User: Which surface of this MarR family DNA-binding transcriptional regulator does the minibinder cover?

Target: MVIEKKINTASVNLKSLDPLDHSLELLHFGFRGLTVEADRFLEARGLSRVHHRILYVIARADAISVGELATTLGVSNQALHRPLSHLFEQTLVQYTREPGRHRFKLLALSDAGAALEAEATERERRTLRDAFANTDADGQDAWRRVMLALAEHLN

Starting binder: SPSFWSDEEDLEAEGETTEEDQADFRKDALSDIKEIKDYVRSSEAVTEEEIRYFVKELDDLLQRFYSGAIDYDEFMDELEDIFERFEEAKER

Predicted structure:
């Protein structure tokens, strides 16, 4: 099995006799393949996938507090504190104020943070675009439907 | 194996905060309280009595956090509530 030889070199040989087991393996390794180039880019800069998730959400938020960010990521403020502090130390995030009514500790990306987020995300977008080229619009829609069905279990 | 499937390991350690984490929470809490107290004290939109009220709420909140009566998540929630109520008082 080509997948087993290239991916599972550090563990026991797995037999992919069951189609669902194969799909479980593809989900895992597909995600790793989707993120590997972005992860390398981030790692070279002392950052991890967790930092990318934080930057990604802040970049697309219209005004987000630390508490709202934690809720969006599905974690406590305590768990968010260390990775968010690291982003402040590297001047990739900053506090800002929303126009009109003031809200405490609203987050924004710095110019450097926005550029870094864009470069990391583009590496994932390019990988996904290349993968989608192996199918058509109907296949892409089917993939999105399956992913949505899986994600609904998070609620 | 579960190790093949886990991408949440970076945040899954949130259940075990270290003594260093607690020191960081206390440092940030103190900094936030000081900053907001300065903001409240500098306001021209509320009375001196209202300033004293909100400063006292901020001091009491920090004390409850330092004593362990509330955790950092509770501290952050209450801090935001105090700030919002102060902003509402300014708009009167």
């Amino acid at each position: 099995m080509v997948i087993e030889k290239k991916i599972n070199t550090a563990s026991v040989n797995l037999k992919s006799l069951d189609p669902l087991d194969h799909s479980l393996e593809l989900l895992h390794f597909g995600f790793r393949g989707l993120t590997v180039e972005a992860d390398r880019f981030l790692e070279a800069r002392g950052l991890s996938r967790v930092h990318h998730r934080i930057l990604y959400v802040i970049a697309r938020a219209d005004a987000i507090s630390v508490g709202e960010l934690a809720t969006t990521l599905g974690v406590s403020n305590q768990a968010l504190h260390r990775p968010l502090s690291h982003l402040f130390e590297q001047t990739l995030v900053q506090y800002t104020r929303e126009p009109g009514r003031h809200r405490f500790k609203l987050l924004a990306l710095s110019d450097a943070g926005a550029a870094l987020e864009a470069e990391a995300t583009e590496r994932e977008r390019r990988t996904l675009r290349d993968a989608f080229a192996n199918t058509d619009a109907d296949g892409q829609d089917a993939w999105r439907r399956v992913m949505l069905a899986l994600a609904e279990h998070l609620n | 194996s579960p190790s093949f499937w886990s991408d949440e390991e970076d945040l899954e350690a949130e259940g075990e905060t270290t003594e260093e984490d607690q020191a960081d929470f206390r440092k940030d809490a103190l900094s936030d309280i000081k900053e907001i107290k300065d903001y409240v004290r500098s306001s021209e939109a509320v009375t001196e009595e209202e300033i004293r009220y909100f400063v006292k709420e901020l001091d009491d909140l920090l004390q409850r956090f330092y004593s362990g009566a509330i955790d950092y998540d509770e501290f952050m929630d209450e801090l935001e509530d105090i700030f919002e109520r102060f902003e509402e008082a300014k708009e009167r």

Advisor: Binder helices 2 and 4 cover the target's helical stretch from N77 to R82 and its loop from H102 to K105, while helix 1 lies against target H28 and V50. All structures and outcomes here are computed, not measured.

User: What does Y72D/E91T do to the binder?

Advisor: It brings a large predicted loss, with no reliable pose. Binder Y72 originally rests against target N77, Q78 and H81, whereas position 91 has no stable contact. Losing the broad aromatic ring is the likelier cause, though the edits are not separated.

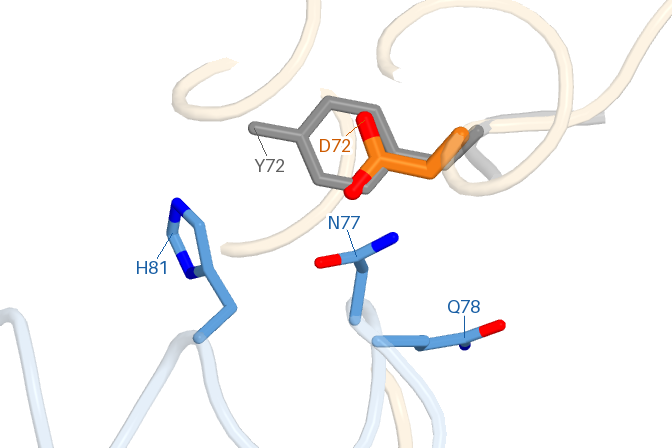
Y72D beside target N77, Q78 and H81, with the old side chain gray, the new one orange and target residues blue. The close-ups each come from a single predicted structure, whose polar contacts are dashed; the text counts only contacts that most of the models share.

User: And E14L/D32R?

Advisor: That variant is predicted to impair binding. Binder L14 gains a backbone hydrogen bond to target R82, but R32 gives up the aspartate's salt bridge to target K105, plausibly because both are now positive. Binder D28 and Y72 also lose their contacts with target H81.

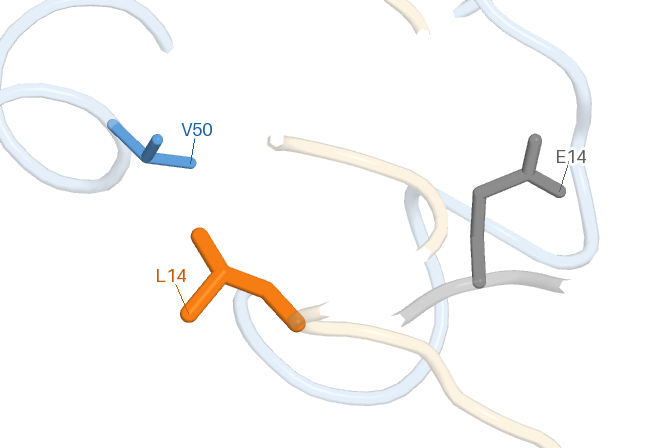
E14L near target V50, with the old binder overlaid on the new pose.

User: How does E87Y/E91D fare?

Advisor: It comes out ahead in the prediction and becomes the working design. Binder E87 lies against target H102; the tyrosine reaches R101 too, and binder E35 now meets target F104. Position 91 still has no lasting partner, so the ring's wider coverage of the loop may explain the gain.

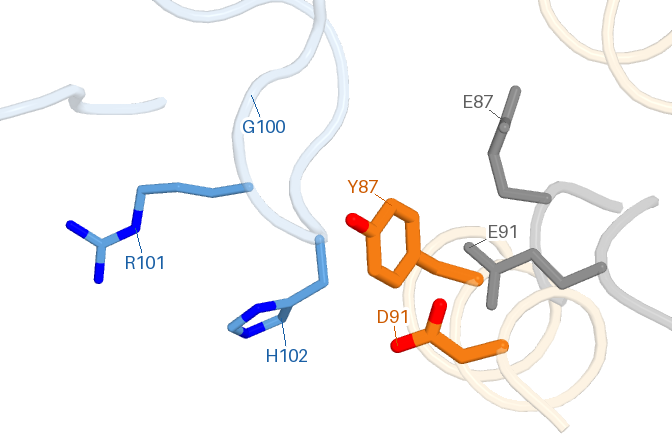
E87Y/E91D beside target G100, R101 and H102.

User: What about E8A/E14D?

Advisor: Predicted binding is essentially unchanged, so the working design stays. Neither binder position has a stable contact beforehand, and afterward D14 only grazes target R82.

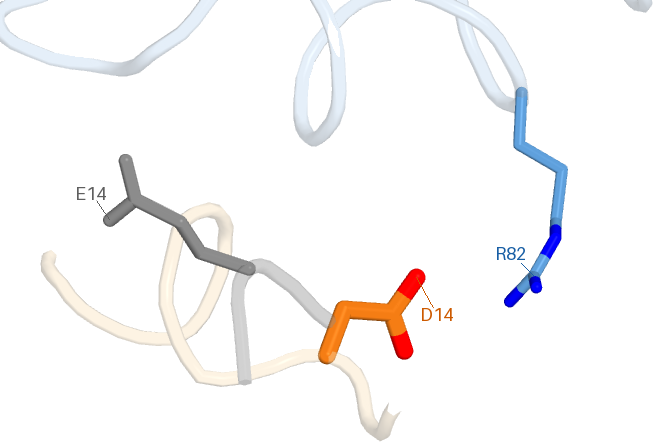
E14D near target R82, with the old binder overlaid on the new pose.

User: What follows from P2V/D71T?

Advisor: A predicted loss. Binder V2 gains packing against target T72, while T71 loses the aspartate's faint contact with target Q78. These small changes do not clearly explain the result.

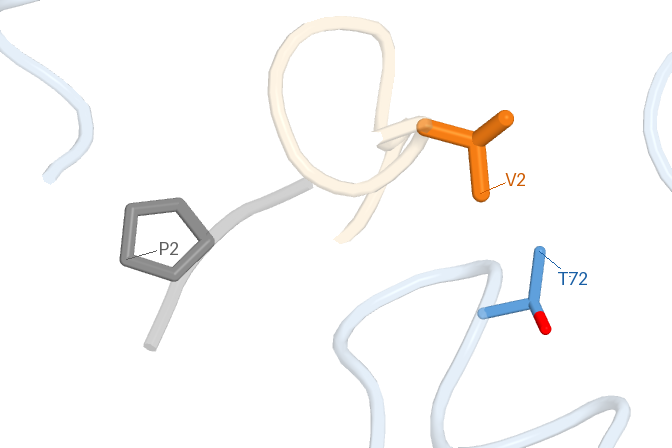
P2V near target T72, with the old binder overlaid on the new pose.

User: And D24S/I36A/D73N?

Advisor: This is predicted to improve binding and becomes the working design. Binder D73 hydrogen-bonds to target N77 and Q78, reaching the backbone only at N77; N73 bonds to the backbone of both. An amide can donate as well as accept hydrogen bonds, which may suit this site. Binder A36 still meets target F104, S24 still skims target H81, and Y72 gains a backbone hydrogen bond to target Q78. No single edit can take the credit.

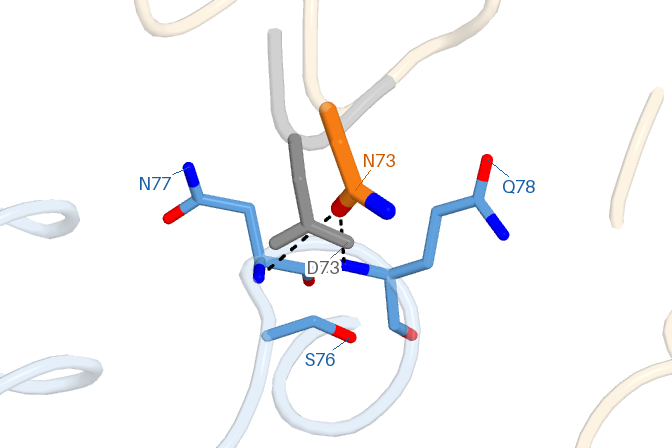
D73N beside target S76, N77 and Q78.

User: What happens with P2S/E12D?

Advisor: The prediction stays level, and the edits are not kept. Binder position 2 remains without a partner, and D12, previously a glutamate with no stable contact, merely brushes target G74, V75 and A79.

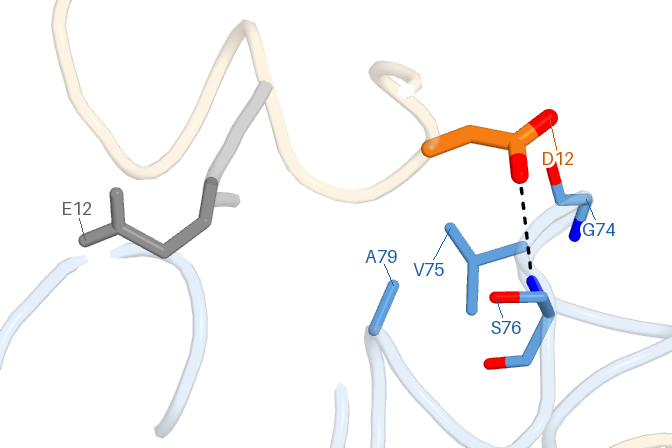
E12D near target G74, V75, S76 and A79, with the old binder overlaid on the new pose.

User: How about M76F/D91Q?

Advisor: The pair is expected to hurt. Binder M76 nestles against target V66 and N77, and phenylalanine adds G67. However, Q91 loses a hydrogen bond to target H102 that D91 makes in the working design, and binder Y39 leaves target R97. Either the rigid ring or the missing bond could be responsible.

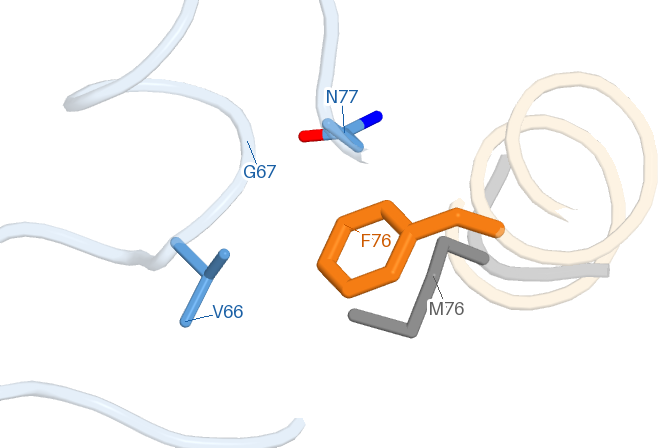
M76F beside target V66, G67 and N77.

User: And M76L/Y87E?

Advisor: It falls far behind in the prediction, leaving no trustworthy pose. The edits remove the methionine against target V66 and N77 and the tyrosine against target H102 and R103. Since the starting binder docks with E87, branched leucine may share the blame by fitting less well than flexible methionine.

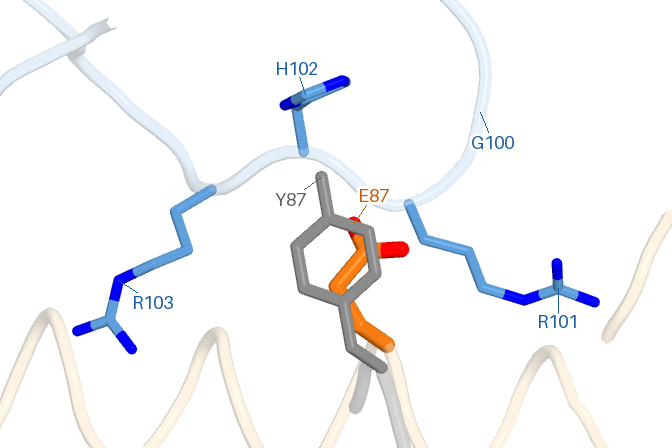
Y87E beside target G100, R101, H102 and R103.

User: What does D28N/D32F do?

Advisor: It is predicted to impair binding severely. Binder N28 touches target H81 without the aspartate's hydrogen bond. Binder F32 lies against target Y95, F104 and K105 but cannot keep the salt bridge to K105. The pose moves, and binder S24 bonds to H81 instead. Added packing apparently cannot replace what these acids provide.

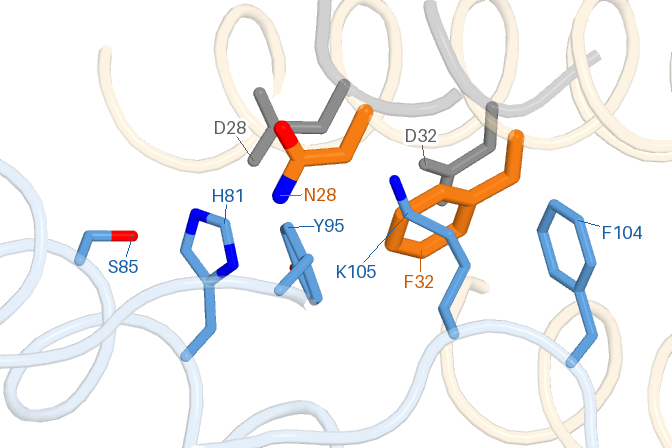
D28N/D32F among target H81, S85, Y95, F104 and K105.

User: What about E12R/D21N/D77K?

Advisor: The predicted loss is large. Binder D21 loses its salt bridge to target R82 on becoming asparagine, and neither R12 nor K77 finds a partner. Hydrogen bonds to target Q78 and H102 also disappear. Each edit makes the binder more positive, which probably suits this basic surface poorly.

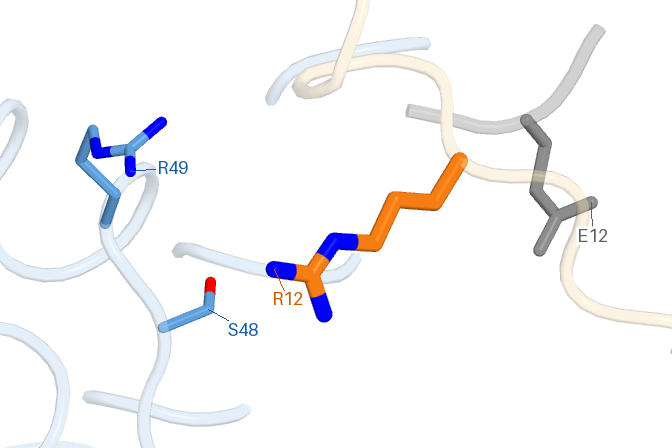
E12R near target S48 and R49, with the old binder overlaid on the new pose.

User: And N73Q/D91S?

Advisor: That variant comes out far behind in the prediction. Binder N73 bonds to the backbone of target N77 and Q78, whereas the longer glutamine engages only N77. Binder S91 loses the aspartate's hydrogen bond to target H102, and Y72 loses its bond to target Q78. Amide length may matter, although position 91 could contribute too.

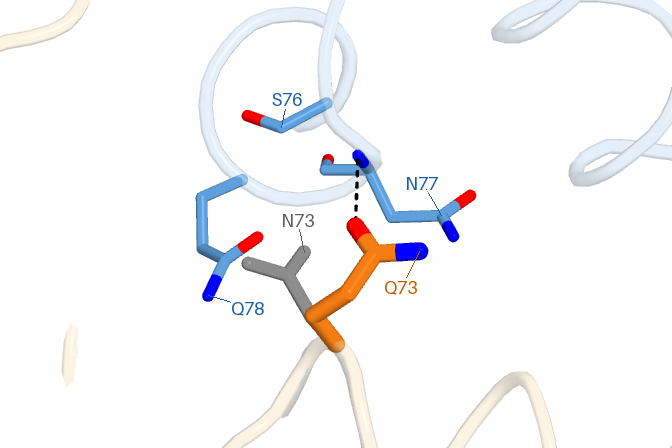
N73Q beside target S76, N77 and Q78.

User: How does D21Y/F83M fare?

Advisor: It is expected to hurt considerably. Binder Y21 forfeits the salt bridge to target R82, while M83 keeps the phenylalanine's contact with target F104. The binder repositions, bringing its E80 near the like-charged target E68. Both variants that remove D21 do badly, suggesting that its charge matters.

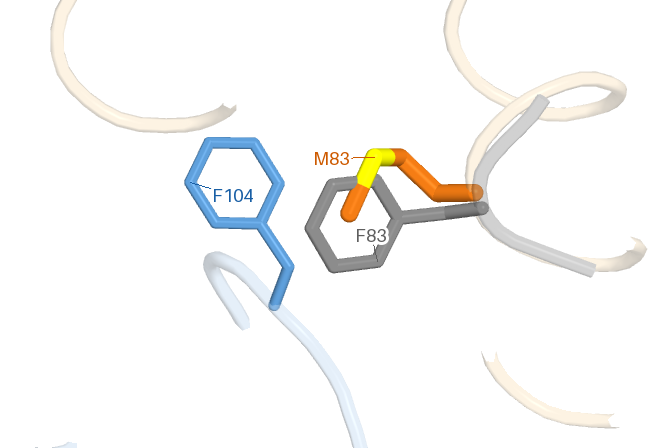
F83M beside target F104.

User: What about S1V/L79V?

Advisor: Predicted binding holds steady, and the working design stands. Binder position 1 has no stable contact either way, and V79 meets target F104 as leucine does, so a shorter hydrophobic side chain seems sufficient.

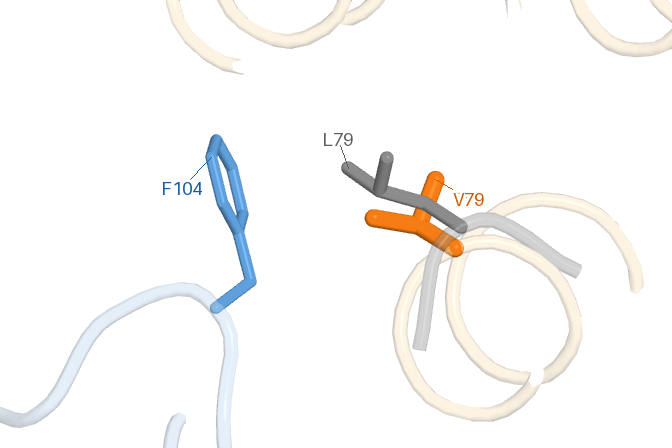
L79V beside target F104.

User: And D81A/F83V?

Advisor: It gives a predicted gain and is carried forward. Binder position 81 has no lasting contact before or after, and V83 still touches target F104. The pose shifts: binder Y39 packs against target F104 and bonds to the backbone of H102, while binder Y87 bonds to the backbone of target F104. Binder D32 and L79 leave that ring.

The smaller residue may let the loop settle differently. D21Y/F83M produces some of the same contacts yet does badly, perhaps because it lacks D21. An effect of A81 cannot be excluded.

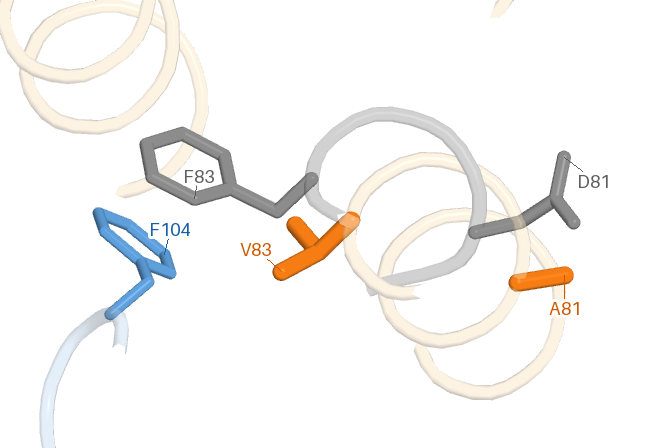
D81A/F83V, with target F104 shown.

User: What does S24N/D71N change?

Advisor: It makes no appreciable difference in the prediction and is set aside. Binder positions 24 and 71 only skim target H81 and Q78, respectively, before and after, although binder Y72 loses its backbone bond to Q78.

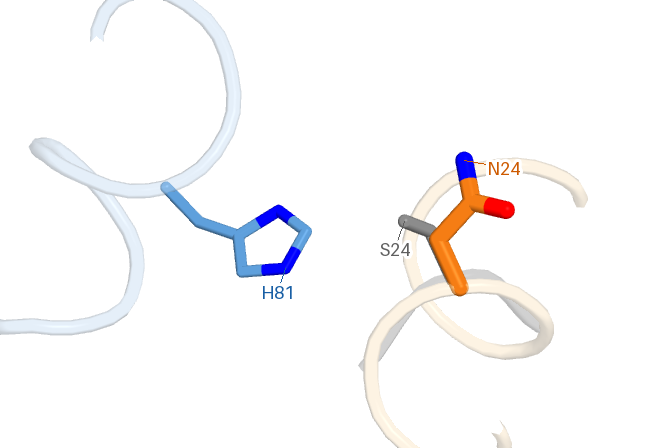
S24N beside target H81.

User: And S1T/M76Q?

Advisor: It comes out behind in the prediction. Binder position 1 stays without a partner, while Q76 keeps the methionine's contact with target N77 but loses V66. A polar amide is probably a poor match for that valine.

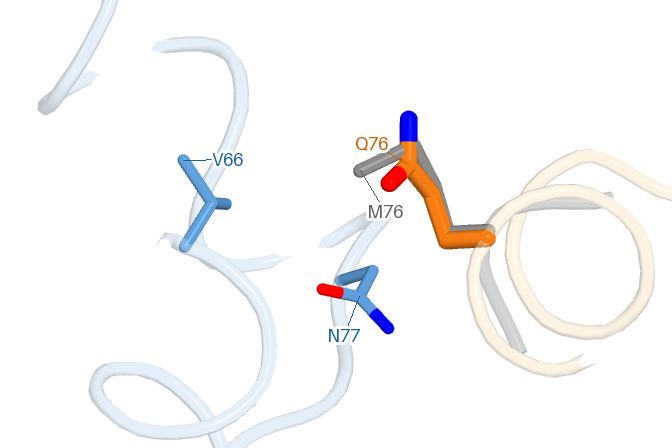
M76Q beside target V66 and N77.

User: Which design is best overall, and what does this target want?

Advisor: The best carries D24S/I36A/D73N/D81A/F83V/E87Y/E91D, with a confidently modelled interface and a large predicted gain over the start.

Final binder: SPSFWSDEEDLEAEGETTEEDQASFRKDALSDIKEAKDYVRSSEAVTEEEIRYFVKELDDLLQRFYSGAIDYNEFMDELEAIVERFYEAKDR

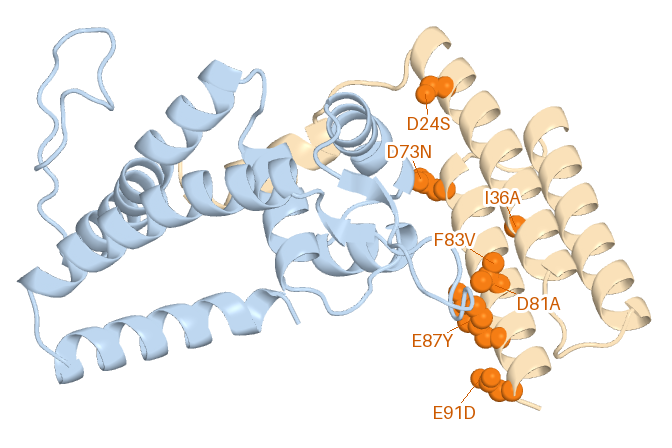
The whole final complex, with the target pale blue, the binder pale orange and side chains that differ from the start as orange spheres.

The predictions favor acids on binder helix 2: D21 for target R82, D28 for target H81, and D32 and E35 for target K105. Around target N77, Q78 and H81, they favor aromatic F25 and Y72 and the short amide N73 on the binder, with flexible, hydrophobic M76 reaching target V66. At the target's R101 to F104 loop, they favor compact binder residues A36 and V83 alongside Y39 and Y87, which both pack and hydrogen-bond to the target backbone.

Because the edits come in groups, these preferences are inferences. The predictions argue against removing the acids at binder positions 21, 28 and 32, adding positive charge, lengthening N73, or replacing Y72 or M76.